Q: The target is a DUF2922 domain-containing protein from Bacillales.

Target sequence: MVKVLQLQFKTASDKNYTLSVDAPKDSLTEQEISNAMVAIIDSEVFLVRGEPIATIKGAQIVDRQVTEYLVQA

Starting nanobody: EVQLVESGGGLVQPGGSLTLSCAASGSISDFDVMAWYRQAPGKKRELVAGIAILNLTDYADSVKGRFTISRDNAKNSVYLQMNSLRAEDTAVYYCAVYDEEDRRSLHWGQGTLVTVSS

The two are predicted to dock like this:
Amino acid sequence: MVKVLQLQFKTASDKNYTLSVDAPKDSLTEQEISNAMVAIIDSEVFLVRGEPIATIKGAQIVDRQVTEYLVQA
Amino acid sequence: EVQLVESGGGLVQPGGSLTLSCAASGSISDFDVMAWYRQAPGKKRELVAGIAILNLTDYADSVKGRFTISRDNAKNSVYLQMNSLRAEDTAVYYCAVYDEEDRRSLHWGQGTLVTVSS
Repeated sequence: MVKVLQLQFKTASDKNYTLSVDAPKDSLTEQEISNAMVAIIDSEVFLVRGEPIATIKGAQIVDRQVTEYLVQA
Repeated sequence: EVQLVESGGGLVQPGGSLTLSCAASGSISDFDVMAWYRQAPGKKRELVAGIAILNLTDYADSVKGRFTISRDNAKNSVYLQMNSLRAEDTAVYYCAVYDEEDRRSLHWGQGTLVTVSS
């Protein structure tokens, strides 16, 4: 089972930018995620084509499950 | 106040490998942003690699596939594994930490010299 934490941002030019983290620990709180996203913005270590990340858009966990059906060819 | 000490620099042949280490005097957390920068003579200091929450990483294009940043919070340390070294990787390498709680500054180490002979 693979969960992905998606950290969603806007750049200074209002473009969407998402950073994805595989297999996040289960105990993350909203406050911890928010604090980390602010640190990512303020540090300016993560740049999008040389442009700084400017604002938080949101965060979500995606837990994809796939059910395959056997169909005869 | 967090103090950072880099180590592991040295002289290495092209195609060789080095591991840089950065030891922090204070605690680092999963939520701090940490990075390696480098500065070659006569050049501006440039970002090499960054690591953030849950080991989220990003790399300069010139080092992708060759360098790996990692950290060990139990040892208050961040590492840069450098493989397939080239002459253009010659620089002083600096460790940096952005303290999430203080939000006012990126803390720097004093640097460690990496020389790749040509």

A: All structures and binding effects here are computed predictions, not measurements.

Q: What does D30R do in the binder's CDR1?

A: It is predicted to be neutral. The aspartate forms a salt bridge with target K25, whereas arginine pairs with target E32, so either charge finds a partner. Binder L54 also loses contact with target P24 and K25. The start remains the best design so far.

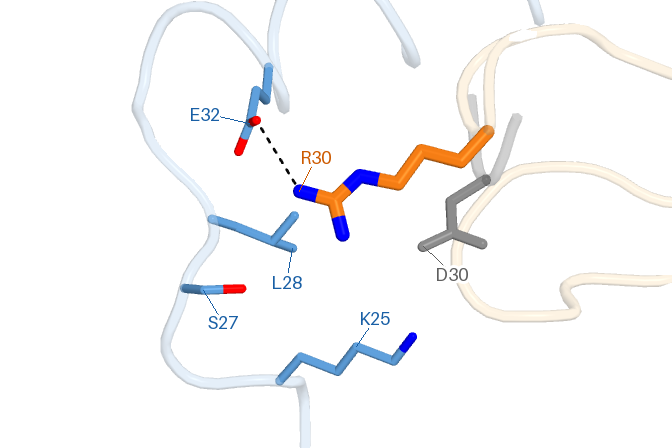
D30R is shown with the old side chain in gray, the new one in orange, and target K25, S27, L28 and E32 in blue. These views use one predicted model apiece and draw its polar contacts as dashes; a bond that most other predictions lack is treated as absent in the text.

Q: And D30Y?

A: This edit is predicted to be harmless, and is not kept. Tyrosine rests against target K25, perhaps compensating for the lost salt bridge. Binder I53 picks up target V21, while binder L54 lets go of V21, P24 and K25.

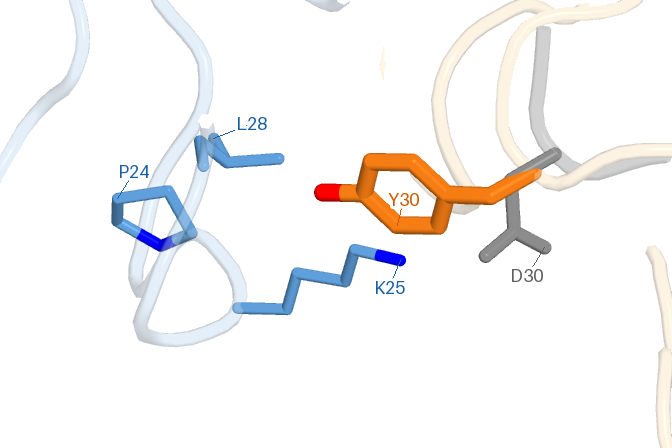
D30Y is shown with target P24, K25 and L28.

Q: What about E100A in CDR3?

A: The predicted effect is neutral, so glutamate stays. Alanine still touches target N35 but no longer reaches A39, and binder A35 and L54 lose target V45 and L28, respectively. The glutamate's charge seems to contribute little.

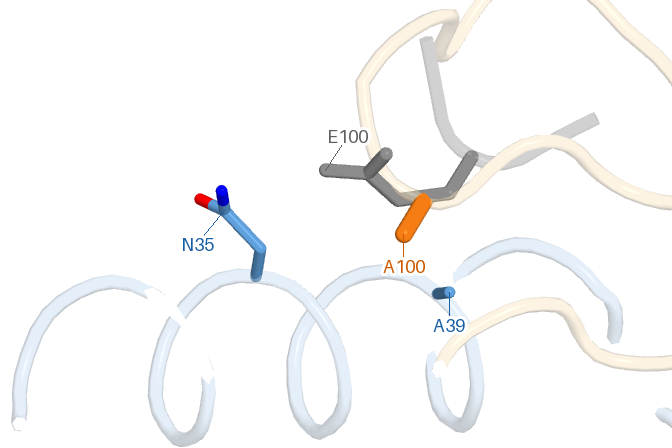
E100A is shown with target N35 and A39.

Q: How does A52F in CDR2 fare?

A: It is predicted to be deleterious and is dropped. Alanine sits against target I40 and F46, but with phenylalanine the binder cannot be placed reliably. This hydrophobic spot probably lacks room for a ring.

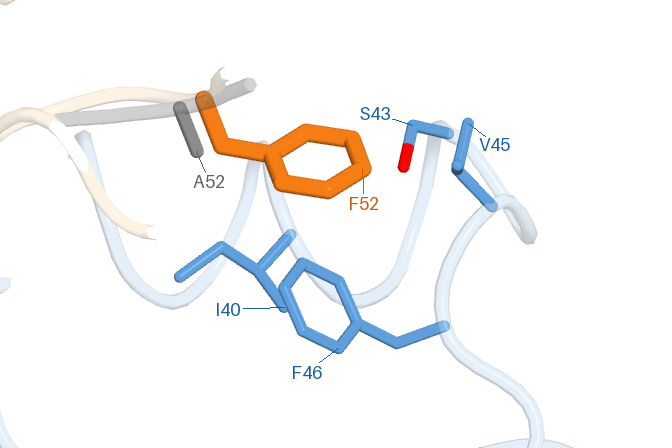
A52F is shown with target I40, S43, V45 and F46.

Q: What happens with F31T+Y98L, in CDR1 and CDR3?

A: The pair is predicted to be neutral. Threonine gives up the phenylalanine's contact with target E32, while leucine covers target A39, D42 and S43 as tyrosine does. Neither ring appears essential here, and neither edit is carried forward.

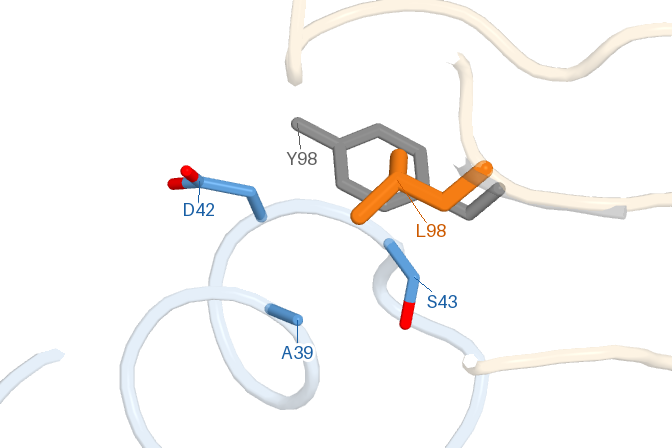
Y98L is shown with target A39, D42 and S43.

Q: And G50Q in CDR2?

A: The predicted effect is negative, so glycine stays. It lies just within reach of target V45 and F46, and glutamine leaves the modelled complex uncertain. A side chain here may crowd those residues.

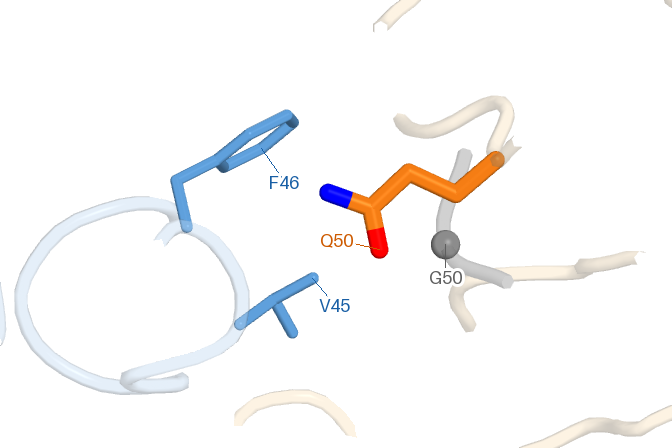
G50Q is shown with target V45 and F46.

Q: What does D30R+I53F do?

A: This pair is predicted to be beneficial and gives the best design so far. In CDR2, phenylalanine keeps the isoleucine's contact with target A36 and adds L28, covering more hydrophobic surface. Binder position 30 trades its salt bridge to target K25 for a light brush with D26 and L28, and binder L54 also loses K25. D30R alone is neutral, which points to I53F, although the edits may act together.

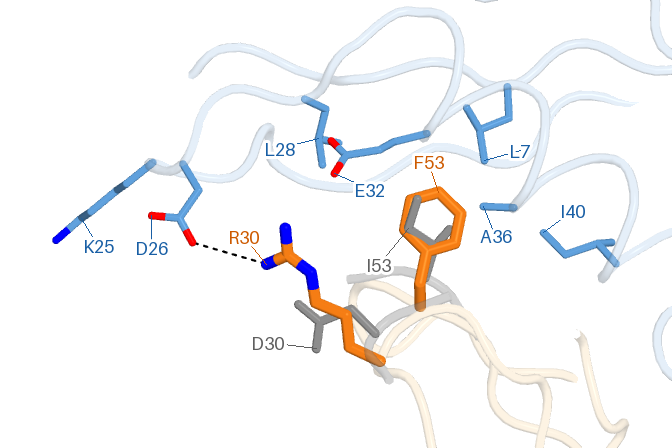
D30R+I53F is shown with target K25, D26, L28, E32 and A36.

Q: With both carried forward, what about F53E?

A: It is predicted to be harmless, though phenylalanine stays. Glutamate loses target L28 and only grazes A36. Elsewhere, binder D32 and L54 gain target A39 and A36, respectively, binder A35 loses target V45, and binder E100 approaches the like-charged target D42. These shifts may offset one another, but the result cautions against crediting the previous gain to the ring alone.

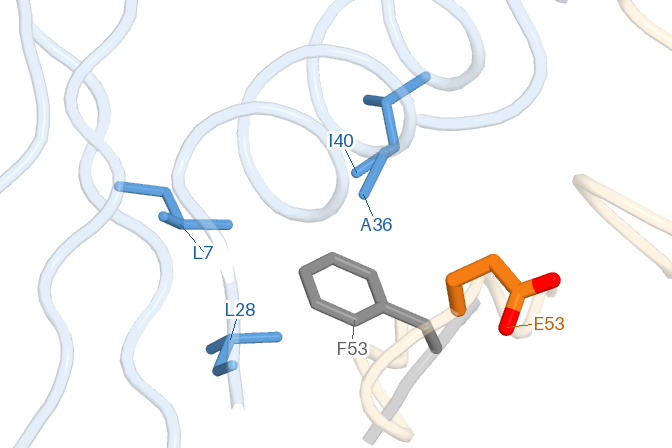
F53E is shown with target L7, L28, A36 and I40.

Q: How does L54I+T57V in CDR2 compare?

A: The combination is predicted to be harmful and is discarded. Isoleucine keeps target V21 and exchanges P24 for L28 and A36, while valine, like threonine, only skims target F46. Binder L56 gains target I40, and binder L106 gains target V45. These contacts do not explain the decline, and this trial cannot separate the edits.

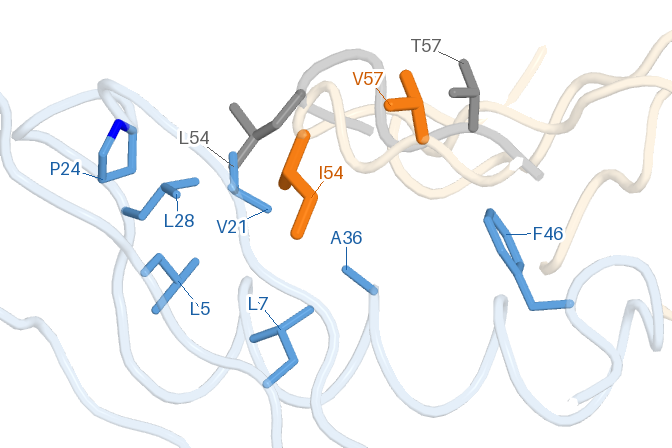
L54I+T57V is shown with target V21, P24, L28, A36 and F46.

Q: What about R103K in CDR3?

A: Its predicted effect is neutral, and it is not kept. In the best design so far, arginine has only marginal contact with target D42, and lysine makes no consistent contact. There is probably little to lose.

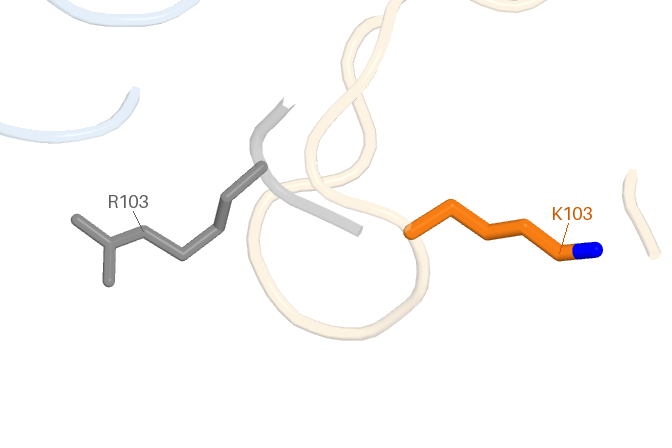
R103K is shown with the old binder overlaid on the new pose and no target residue close enough to draw.

Q: And R103N?

A: This too is predicted to be neutral. Asparagine has no lasting hold on the target, and binder A35 loses target V45. Arginine stays, although its positive charge appears dispensable.

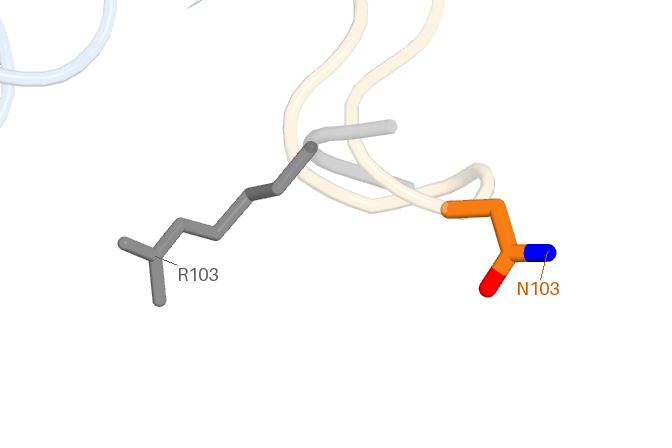
R103N is shown with the old binder overlaid on the new pose and no target residue within drawing range.

Q: What comes of G50T+Y98I?

A: The predicted effect is strongly negative, and both edits are dropped. Beforehand, glycine lies near target V45 and F46, and tyrosine meets target A39, D42 and S43. Afterwards, no dependable binding arrangement emerges. The earlier trials with G50Q and Y98L make crowding at position 50 the likelier cause, but isoleucine may contribute.

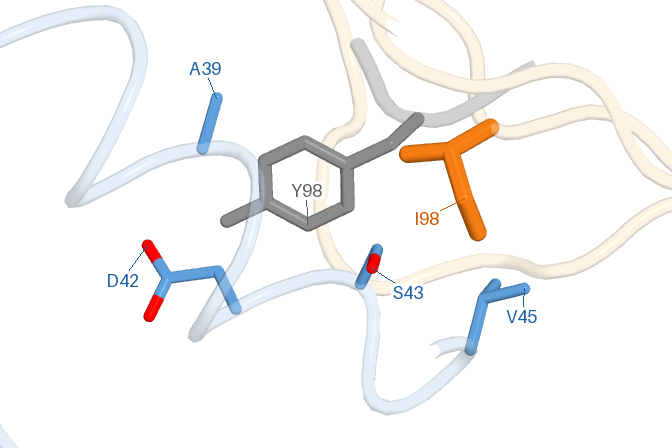
Y98I is shown with target A39, D42, S43 and V45.

Q: What does D58W do in CDR2?

A: It is predicted to be helpful, making this the best design so far. Aspartate contacts only target F46, whereas tryptophan lies against F46 and L47 and hydrogen-bonds to the backbone of target L47. The binder's own framework L47 now meets target L47 too. The broad ring plausibly suits this hydrophobic loop.

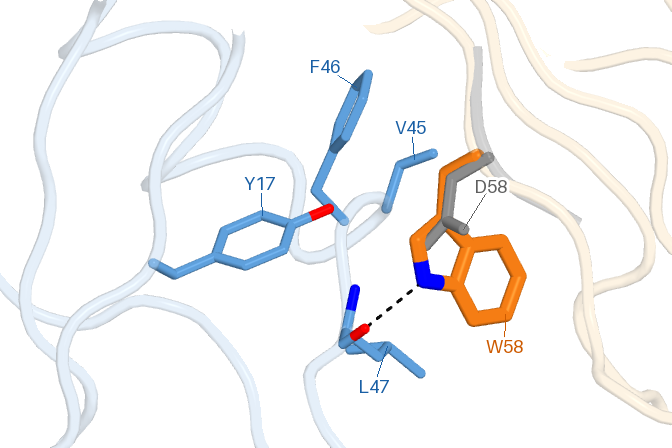
D58W is shown with target Y17, V45, F46 and L47.

Q: On that design, what about T57V alone?

A: The edit is predicted to be deleterious, so threonine stays. Either residue hardly reaches target F46. Binder D32 gains target A39, while binder F31 loses target E32. The contacts offer no clear explanation, but both trials containing T57V decline, so the threonine's hydroxyl may help support CDR2.

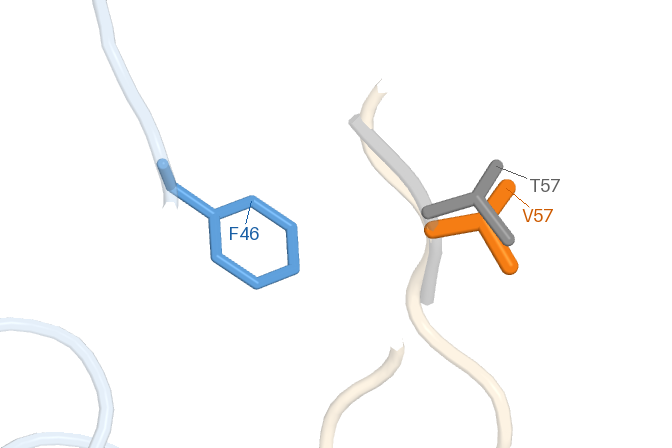
T57V is shown with target F46.

Q: How does E100Y fare?

A: The predicted effect is strongly positive, and this becomes the best design so far. Glutamate here touches only target A39. Tyrosine lies along N35, V38 and A39 on the target helix and hydrogen-bonds to N35, while binder R30 gains contact with target E32. Since alanine is neutral in the earlier trial, the benefit probably comes from added contact more than from removing the charge.

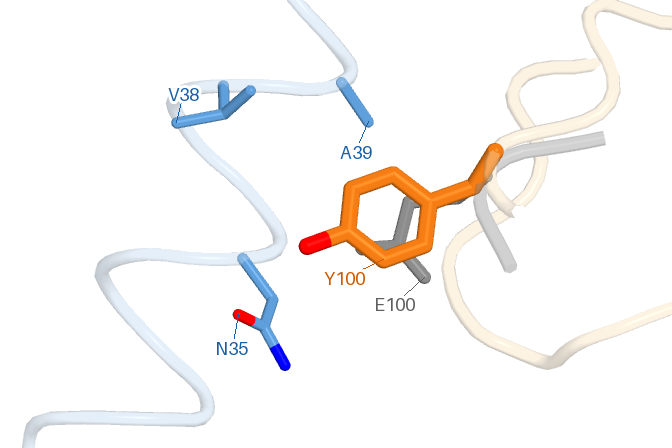
E100Y is shown with target N35, V38 and A39.

Q: And W58D?

A: It is predicted to be harmful, so tryptophan stays. Aspartate keeps contact with target F46 and a hydrogen bond to the backbone of target L47, but no longer nestles against that leucine. This suggests that tryptophan's advantage lies in its nonpolar surface.

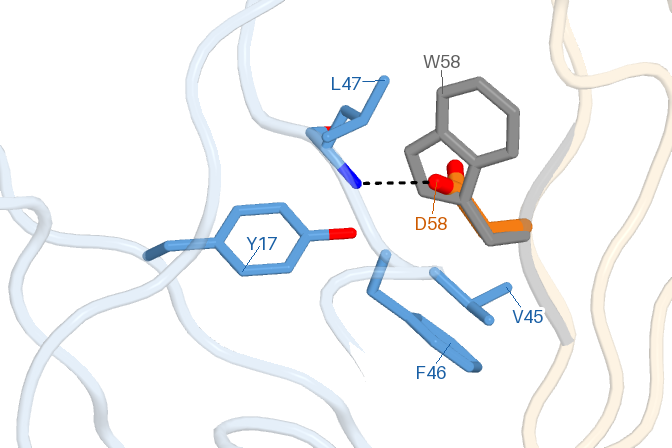
W58D is shown with target Y17, V45, F46 and L47.

Q: Which design is best overall?

A: The one carrying D30R+I53F+D58W+E100Y. Its predicted binding is far better than the start's, with moderate confidence in the modelled interface.

Final sequence: EVQLVESGGGLVQPGGSLTLSCAASGSISRFDVMAWYRQAPGKKRELVAGIAFLNLTWYADSVKGRFTISRDNAKNSVYLQMNSLRAEDTAVYYCAVYDYEDRRSLHWGQGTLVTVSS

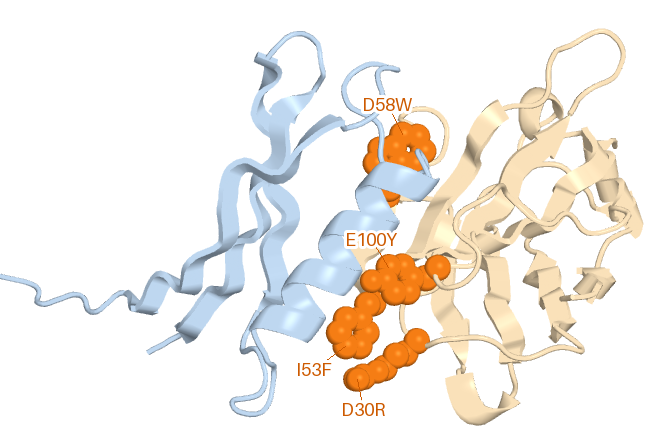
The whole final complex is shown with the target in pale blue, the binder in pale orange, and side chains that differ from the start as orange spheres.

Q: What does this target want from a binder?

A: The predictions favor aromatic side chains at binder positions 58 and 100: tryptophan against the target's F46 and L47 loop, and tyrosine along the helix at N35, V38 and A39. Around them, binder V33, A35, L47, A52, L54 and L56 supply nonpolar contact with a target surface that includes L19, V21, I40, V45 and F46, though most of these binder positions are not varied individually.

Binder positions 30, 31, 53 and 103 appear more tolerant, and leucine can stand in at 98. In the final model, binder R30 forms a salt bridge with target E32, and binder F53 covers target L28 and A36.

The predictions also favor keeping binder G50 and A52 small and retaining T57. They argue against valine at 57, and against added bulk at 50 or 52, where the binder appears to sit too close to the target to accommodate it.